Student: A methionine sits amid hydrophobic and charged side chains on the helical face of our target, the flagellar protein FliT from Pseudidiomarina. What does a nanobody need to cover that site?

The target sequence is: MSYQALLEHSNKMLDSVRNGDWDTLIETEVEYVREVERLSYAESGVELSDEQKLQKMTLLHTIMDQDREIRERLIERRAKLEETLLSMQKKQQLEHSYRN

The starting nanobody is: QVQLVESGGGLVQAGGSLRLSCAASGRTVSDYNMGWFRQAQGKEREFVATIAGSDGFTYYTNSVKGRFTISRDDATNTVYLQMNSLKPEDTAIYYCAANGKGKWLFVFRADYMDYWGQGTQVTVSS

Tutor: All structures and binding effects here come from evaluating modelled interfaces, and none is measured. Numbering runs sequentially along each chain, without an antibody scheme. That methionine is target Met64, and the binder's CDR3 rests Phe108 against it. CDR3 supplies most of the starting contacts, while CDR2 meets target Met57 and His61.

Student: What happens with Gly102Ser in CDR3?

Tutor: Computed binding is essentially unchanged, so the starting design remains the incumbent, our best so far. Either residue hydrogen-bonds to target Ser40 through its backbone, which may be why a small added side chain matters little.

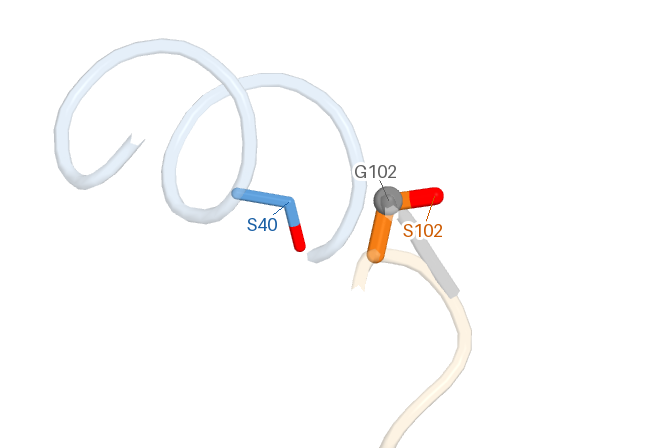
Gly102Ser beside target Ser40, with the old residue in gray, the new in orange and the target's residues in blue. These views use one predicted model apiece and draw its polar contacts as dashes; the text counts only contacts that most of the models share.

Student: And Phe57Leu/Leu105Val?

Tutor: This mutant is predicted to bind more tightly and becomes the incumbent. In CDR2, Leu57 keeps the ring's contact with target Met57 and adds Lys53. In CDR3, Val105 still touches target Val36 and also meets Tyr32. Smaller hydrophobic side chains may settle better against these helices, though neither substitution can be credited alone.

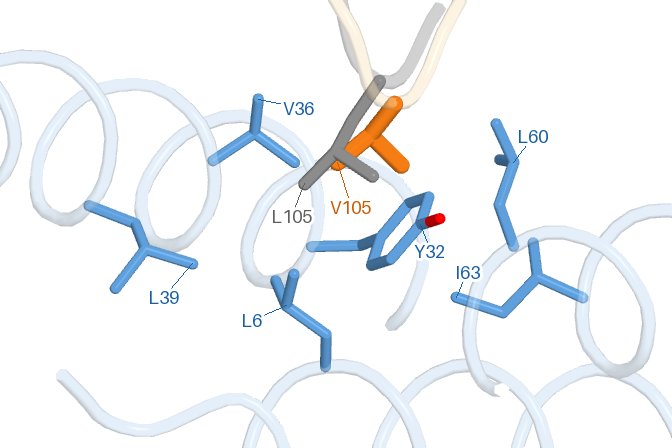
Leu105Val among target Leu6, Tyr32, Val36, Leu39, Leu60 and Ile63.

Student: What about Ser54Asn/Tyr59Asp, both in CDR2?

Tutor: The pair is expected to reduce affinity. Binder position 54 loses its faint touch on target Lys56. Tyr59 lies against target Met57 and Leu60, whereas aspartate hydrogen-bonds to His61 and touches Met64. Putting a charge by that hydrophobic patch plausibly costs more than the hydrogen bond returns.

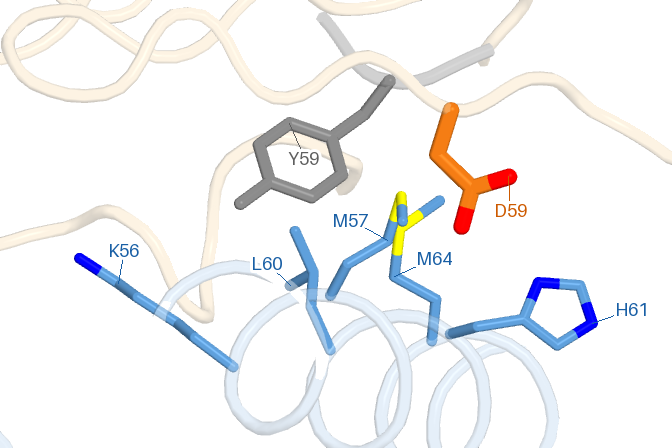
Tyr59Asp near target Met57, Leu60, His61 and Met64.

Student: How does Ala52Leu/Tyr59Ile/Lys101Arg fare?

Tutor: Computed binding goes up, and all three substitutions carry forward. Where tyrosine covers target Met57 and Leu60, Ile59 covers Leu60, His61 and Met64, a largely nonpolar surface that should suit it. Leu52 in CDR2 newly grazes target Lys56 and Leu60, while CDR3 position 101 has no lasting contact either way. Elsewhere, binder Trp104 gains target Leu59, and binder Phe108 loses target Leu60. The individual contributions cannot be separated here.

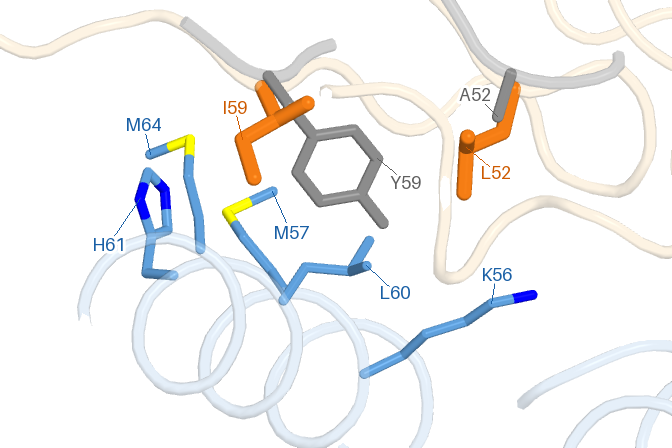
Tyr59Ile and Ala52Leu with target Lys56, Met57, Leu60, His61 and Met64.

Student: What does Phe108Ile do?

Tutor: It is predicted to bind far more weakly. The binder's phenylalanine spans target Ile63, Met64 and Asp67, and isoleucine keeps only the last two. Hydrophobicity alone seems insufficient, perhaps because a short, branched side chain lacks the ring's reach.

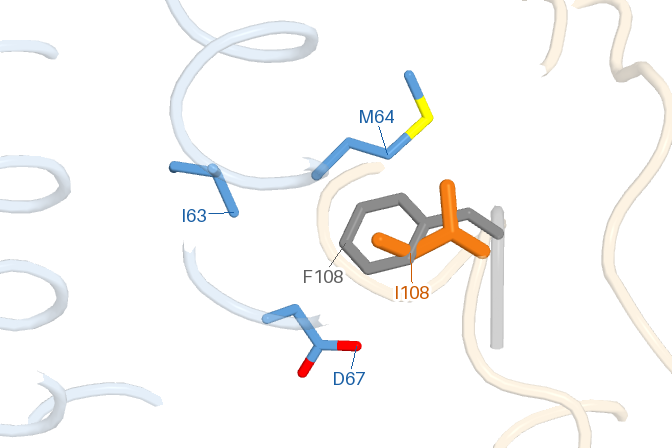
Phe108Ile against target Ile63, Met64 and Asp67.

Student: And Trp104Tyr, in the same loop?

Tutor: That is expected to enhance affinity, giving a new incumbent. Tyrosine preserves the hydrogen bond to target Glu43 and the packing against Lys56 and Leu60, gives up Tyr3 and Leu59, and now leans on Glu43 too. Other contacts shift: binder Phe108 trades target Asp67 for Leu60, and framework Glu44 gains target Ile75, while CDR2 loses target Lys53 and Met64. A smaller ring that still donates a hydrogen bond may let the loop seat better.

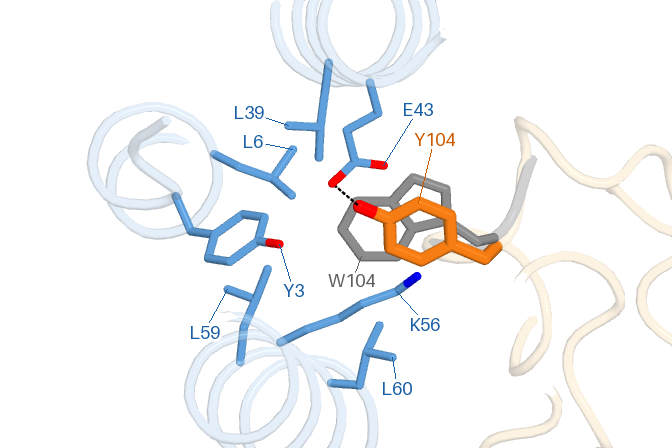
Trp104Tyr with target Tyr3, Glu43, Lys56, Leu59 and Leu60.

Student: What comes of Ser54Phe/Phe106Tyr?

Tutor: Computed binding goes down. Phe106 in CDR3 covers target Tyr32, Val33 and Val36, but tyrosine retains only Val36. Binder position 54 brushes target Ser44 instead of Lys56, and binder Arg109 switches its salt bridge from target Glu29 to Asp67. A hydroxyl may be unwelcome by the valines, but either substitution could be responsible.

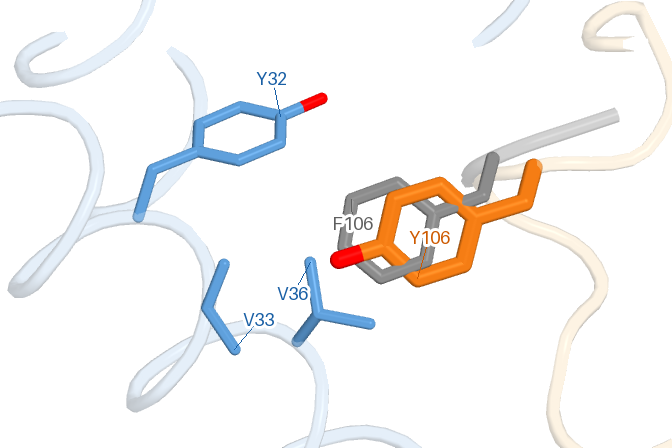
Phe106Tyr facing target Tyr32, Val33 and Val36.

Student: And Ser54Phe/Phe106Tyr/Phe108Met?

Tutor: This combination is expected to hurt greatly. It alters both binder rings that cover the target's hydrophobic patches, around Val36 and Met64. The mutant cannot be placed reliably on the target, so there are no new contacts to interpret.

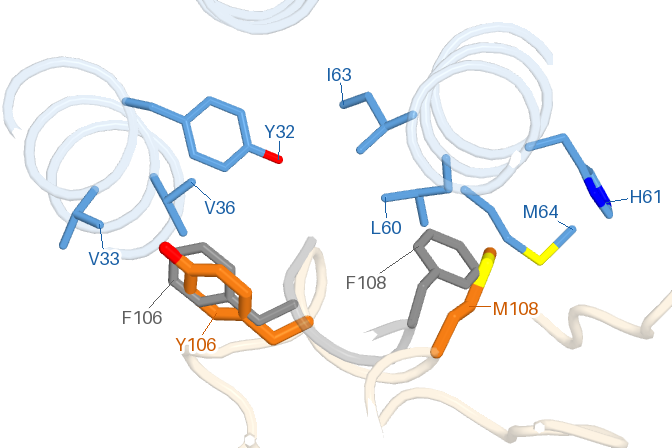
Phe108Met and Phe106Tyr with target Tyr32, Val33, Val36, Leu60, Ile63 and Met64.

Student: What about Ser54Phe alone?

Tutor: It is predicted to bind more weakly. Serine only grazes target Lys56, while phenylalanine rests on Glu47, and binder Val105 loses target Leu6. A bulky nonpolar ring may fit this charged edge poorly. The earlier losses therefore cannot be pinned on Phe106Tyr.

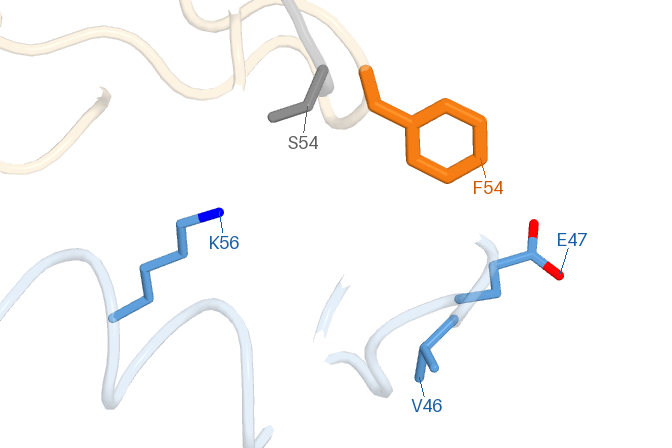
Ser54Phe near target Val46, Glu47 and Lys56.

Student: And Phe108Met alone?

Tutor: That is expected to reduce affinity. Methionine keeps target Met64 and picks up Asp67, but lets go of Leu60 and Ile63. The hydrogen bond from framework Asn62 to target Asp65 also disappears. Like isoleucine, methionine misses target Ile63, suggesting that the broad ring fills this spot better than either.

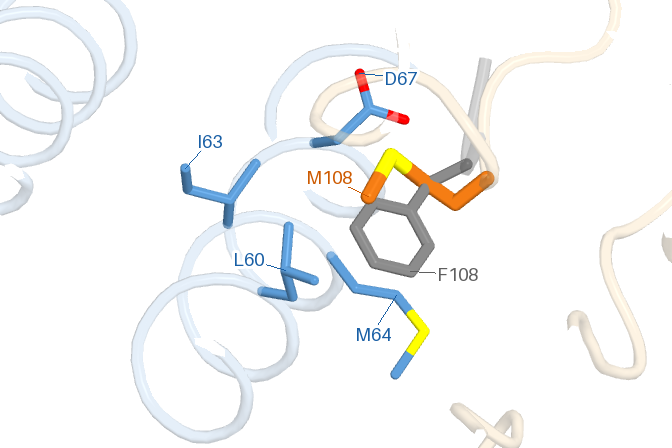
Phe108Met beside target Leu60, Ile63, Met64 and Asp67.

Student: How about Leu57Phe/Tyr104Leu/Phe108His?

Tutor: Computed binding drops sharply, and no dependable bound arrangement emerges. Leucine cannot make binder Tyr104's hydrogen bond to target Glu43, histidine is more polar than the ring it replaces, and phenylalanine restores bulk by target Met57. Any of these might contribute.

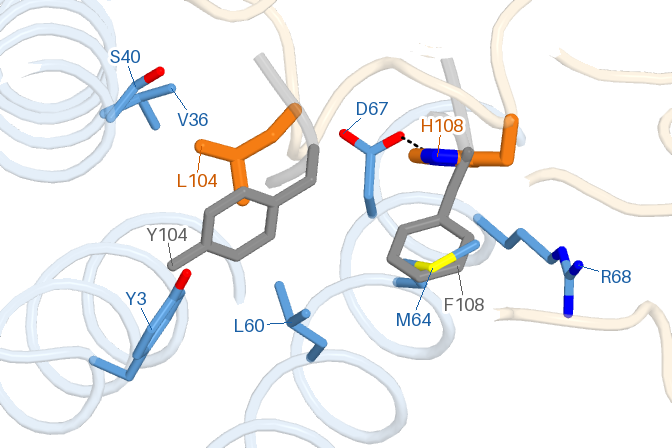
Tyr104Leu and Phe108His with target Tyr3, Val36, Ser40, Leu60, Met64 and Asp67.

Student: What is the effect of Ser54Trp/Arg109Lys/Tyr112Val?

Tutor: The mutant is predicted to bind much more weakly. In the incumbent, CDR3 holds target Glu29 through a salt bridge from Arg109 and a hydrogen bond from Tyr112, which also lies on target Val33. Lysine pairs with target Asp67 instead, close to the like charge of Arg71, and valine makes no stable contact. Tryptophan merely skims target Ser40. Releasing Glu29 is a plausible cause, though not an isolated one.

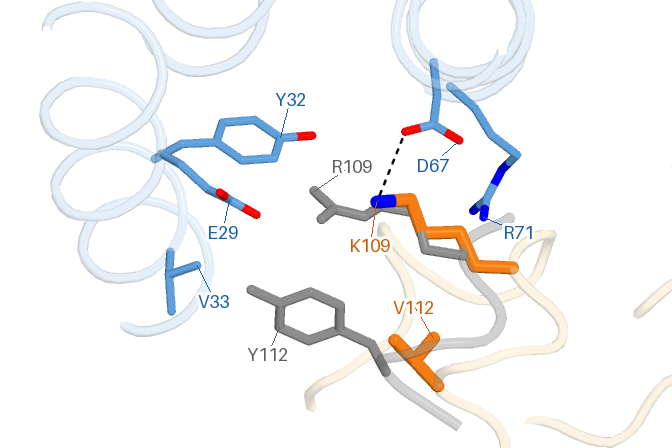
Arg109Lys and Tyr112Val with target Glu29, Tyr32, Val33, Asp67 and Arg71.

Student: And Phe108Met/Ala110Pro?

Tutor: Together they are expected to reduce affinity greatly. Of the ring's target partners, Leu60, Ile63 and Met64, methionine keeps only Met64. Binder position 110 has no persistent contact before or after. Since the loss exceeds that of Phe108Met alone, proline may constrain CDR3 unfavorably.

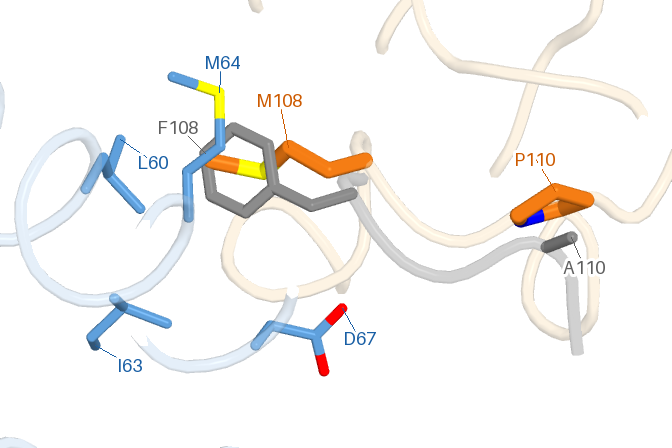
Phe108Met and Ala110Pro with target Leu60, Ile63, Met64 and Asp67.

Student: What happens with Ile59Tyr, restoring the starting residue?

Tutor: Computed binding falls steeply. Tyrosine keeps target Met57 and Leu60 and even adds His61, so its own contacts do not explain the result. Elsewhere, binder Asn62 loses its hydrogen bond to target Asp65, and binder Tyr104 and Val105 lose packing against target Glu43 and Leu6, respectively. The larger ring may shift the whole binder. In this background, isoleucine is clearly favored.

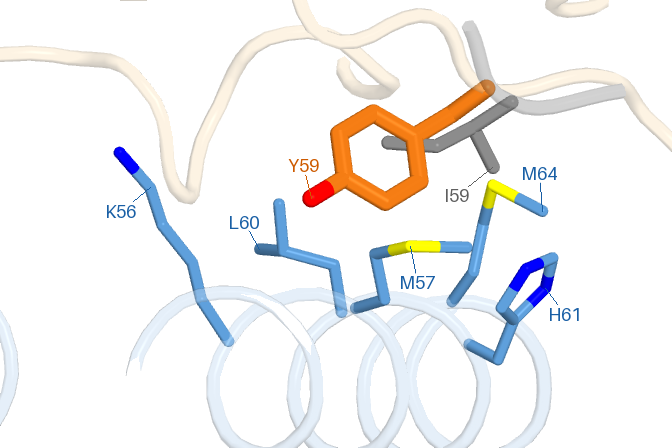
Ile59Tyr beside target Lys56, Met57, Leu60, His61 and Met64.

Student: What about Leu57Val/Phe108Arg?

Tutor: That pair is expected to hurt badly, and its placement is too uncertain to read contacts from. Valine shortens the side chain facing target Met57, while arginine brings a charge to the position covering target Leu60, Ile63 and Met64. Burying that charge would probably be costly.

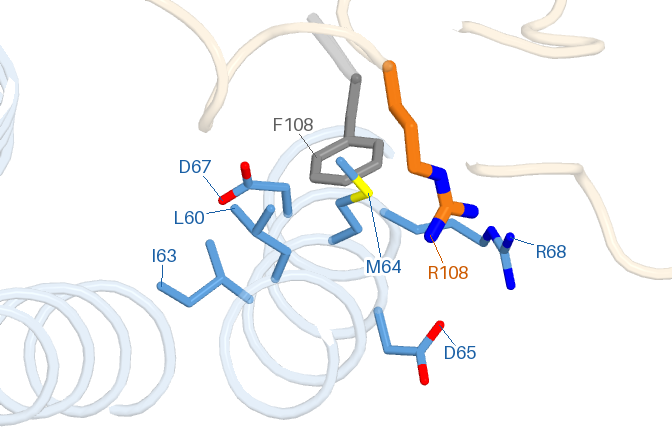
Phe108Arg with target Leu60, Ile63, Met64, Asp67 and Arg68.

Student: And Tyr104Ser/Arg109Asn?

Tutor: This mutant is predicted to bind far more weakly. Serine hydrogen-bonds to target Tyr3 but abandons Glu43, Lys56 and Leu60. Asparagine hydrogen-bonds to target Arg71, replacing the salt bridge to Glu29 and the contact with Asp67. New hydrogen bonds apparently do not repay the lost ring packing and charge pairing.

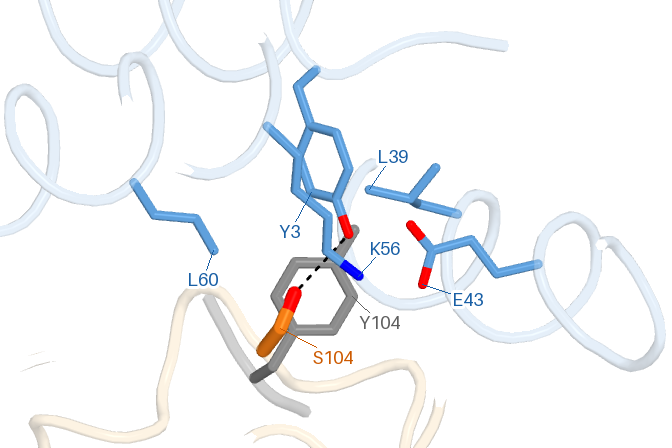
Tyr104Ser among target Tyr3, Leu39, Glu43, Lys56 and Leu60.

Student: How does Phe108Lys/Arg109His fare?

Tutor: Computed binding goes down a long way, with no trustworthy model of the complex. Presumably lysine's charge is ill suited to target Leu60, Ile63 and Met64, while the shorter, mostly neutral histidine cannot replace arginine's salt bridge to target Glu29.

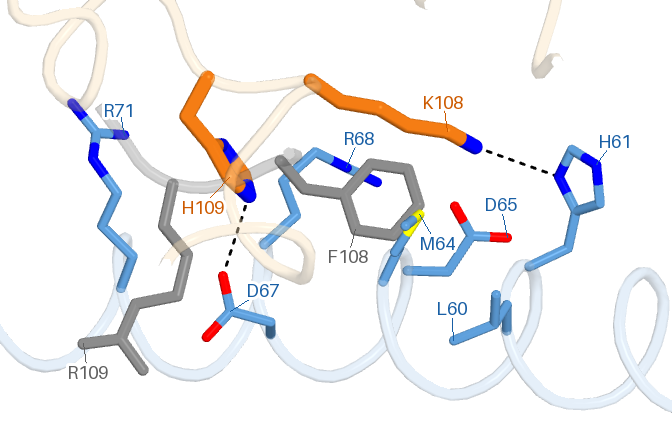
Phe108Lys and Arg109His with target Leu60, Met64, Asp67, Arg68 and Arg71.

Student: Which design is best overall?

Tutor: The incumbent carrying Ala52Leu/Phe57Leu/Tyr59Ile/Lys101Arg/Trp104Tyr/Leu105Val. It is predicted to bind far more tightly than the start, with moderate confidence in the modelled interface.

Its sequence is: QVQLVESGGGLVQAGGSLRLSCAASGRTVSDYNMGWFRQAQGKEREFVATILGSDGLTIYTNSVKGRFTISRDDATNTVYLQMNSLKPEDTAIYYCAANGRGKYVFVFRADYMDYWGQGTQVTVSS

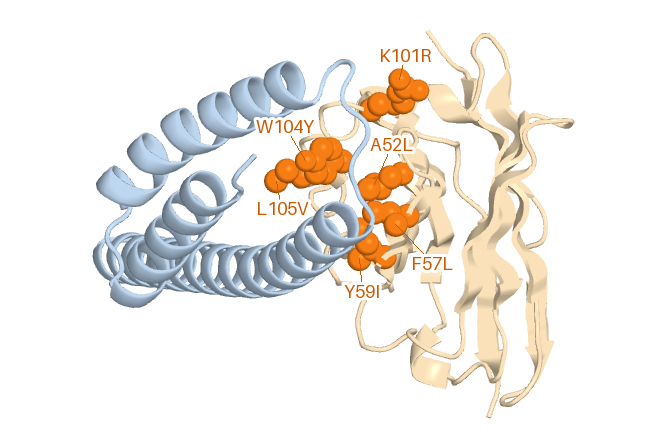
The final complex, with the target pale blue, the binder pale orange and the side chains that differ from the start as orange spheres.

Student: So what does this target want from a binder?

Tutor: The predictions favor a closely fitted hydrophobic center with polar partners around it. The clearest preferences, each backed by a single substitution, are Phe108 over target Leu60, Ile63 and Met64, compact Ile59 over target Met57 and Leu60, and Tyr104 packing while hydrogen-bonding to target Glu43.

Support for the rest comes from combined substitutions: aliphatic Leu57 on target Met57, Val105 and Phe106 around target Val36, and Arg109 with Tyr112 holding target Glu29. At the rim, binder Glu44 and Asp55 form modelled salt bridges to target Arg78 and Lys56, though no mutant tests them.

The predictions disfavor replacing the binder's Phe108, even with another hydrophobic residue, and putting a bulky ring at position 54 or 59. More tentatively, they argue against charges over the hydrophobic center, proline at binder position 110, and giving up the hold on target Glu29.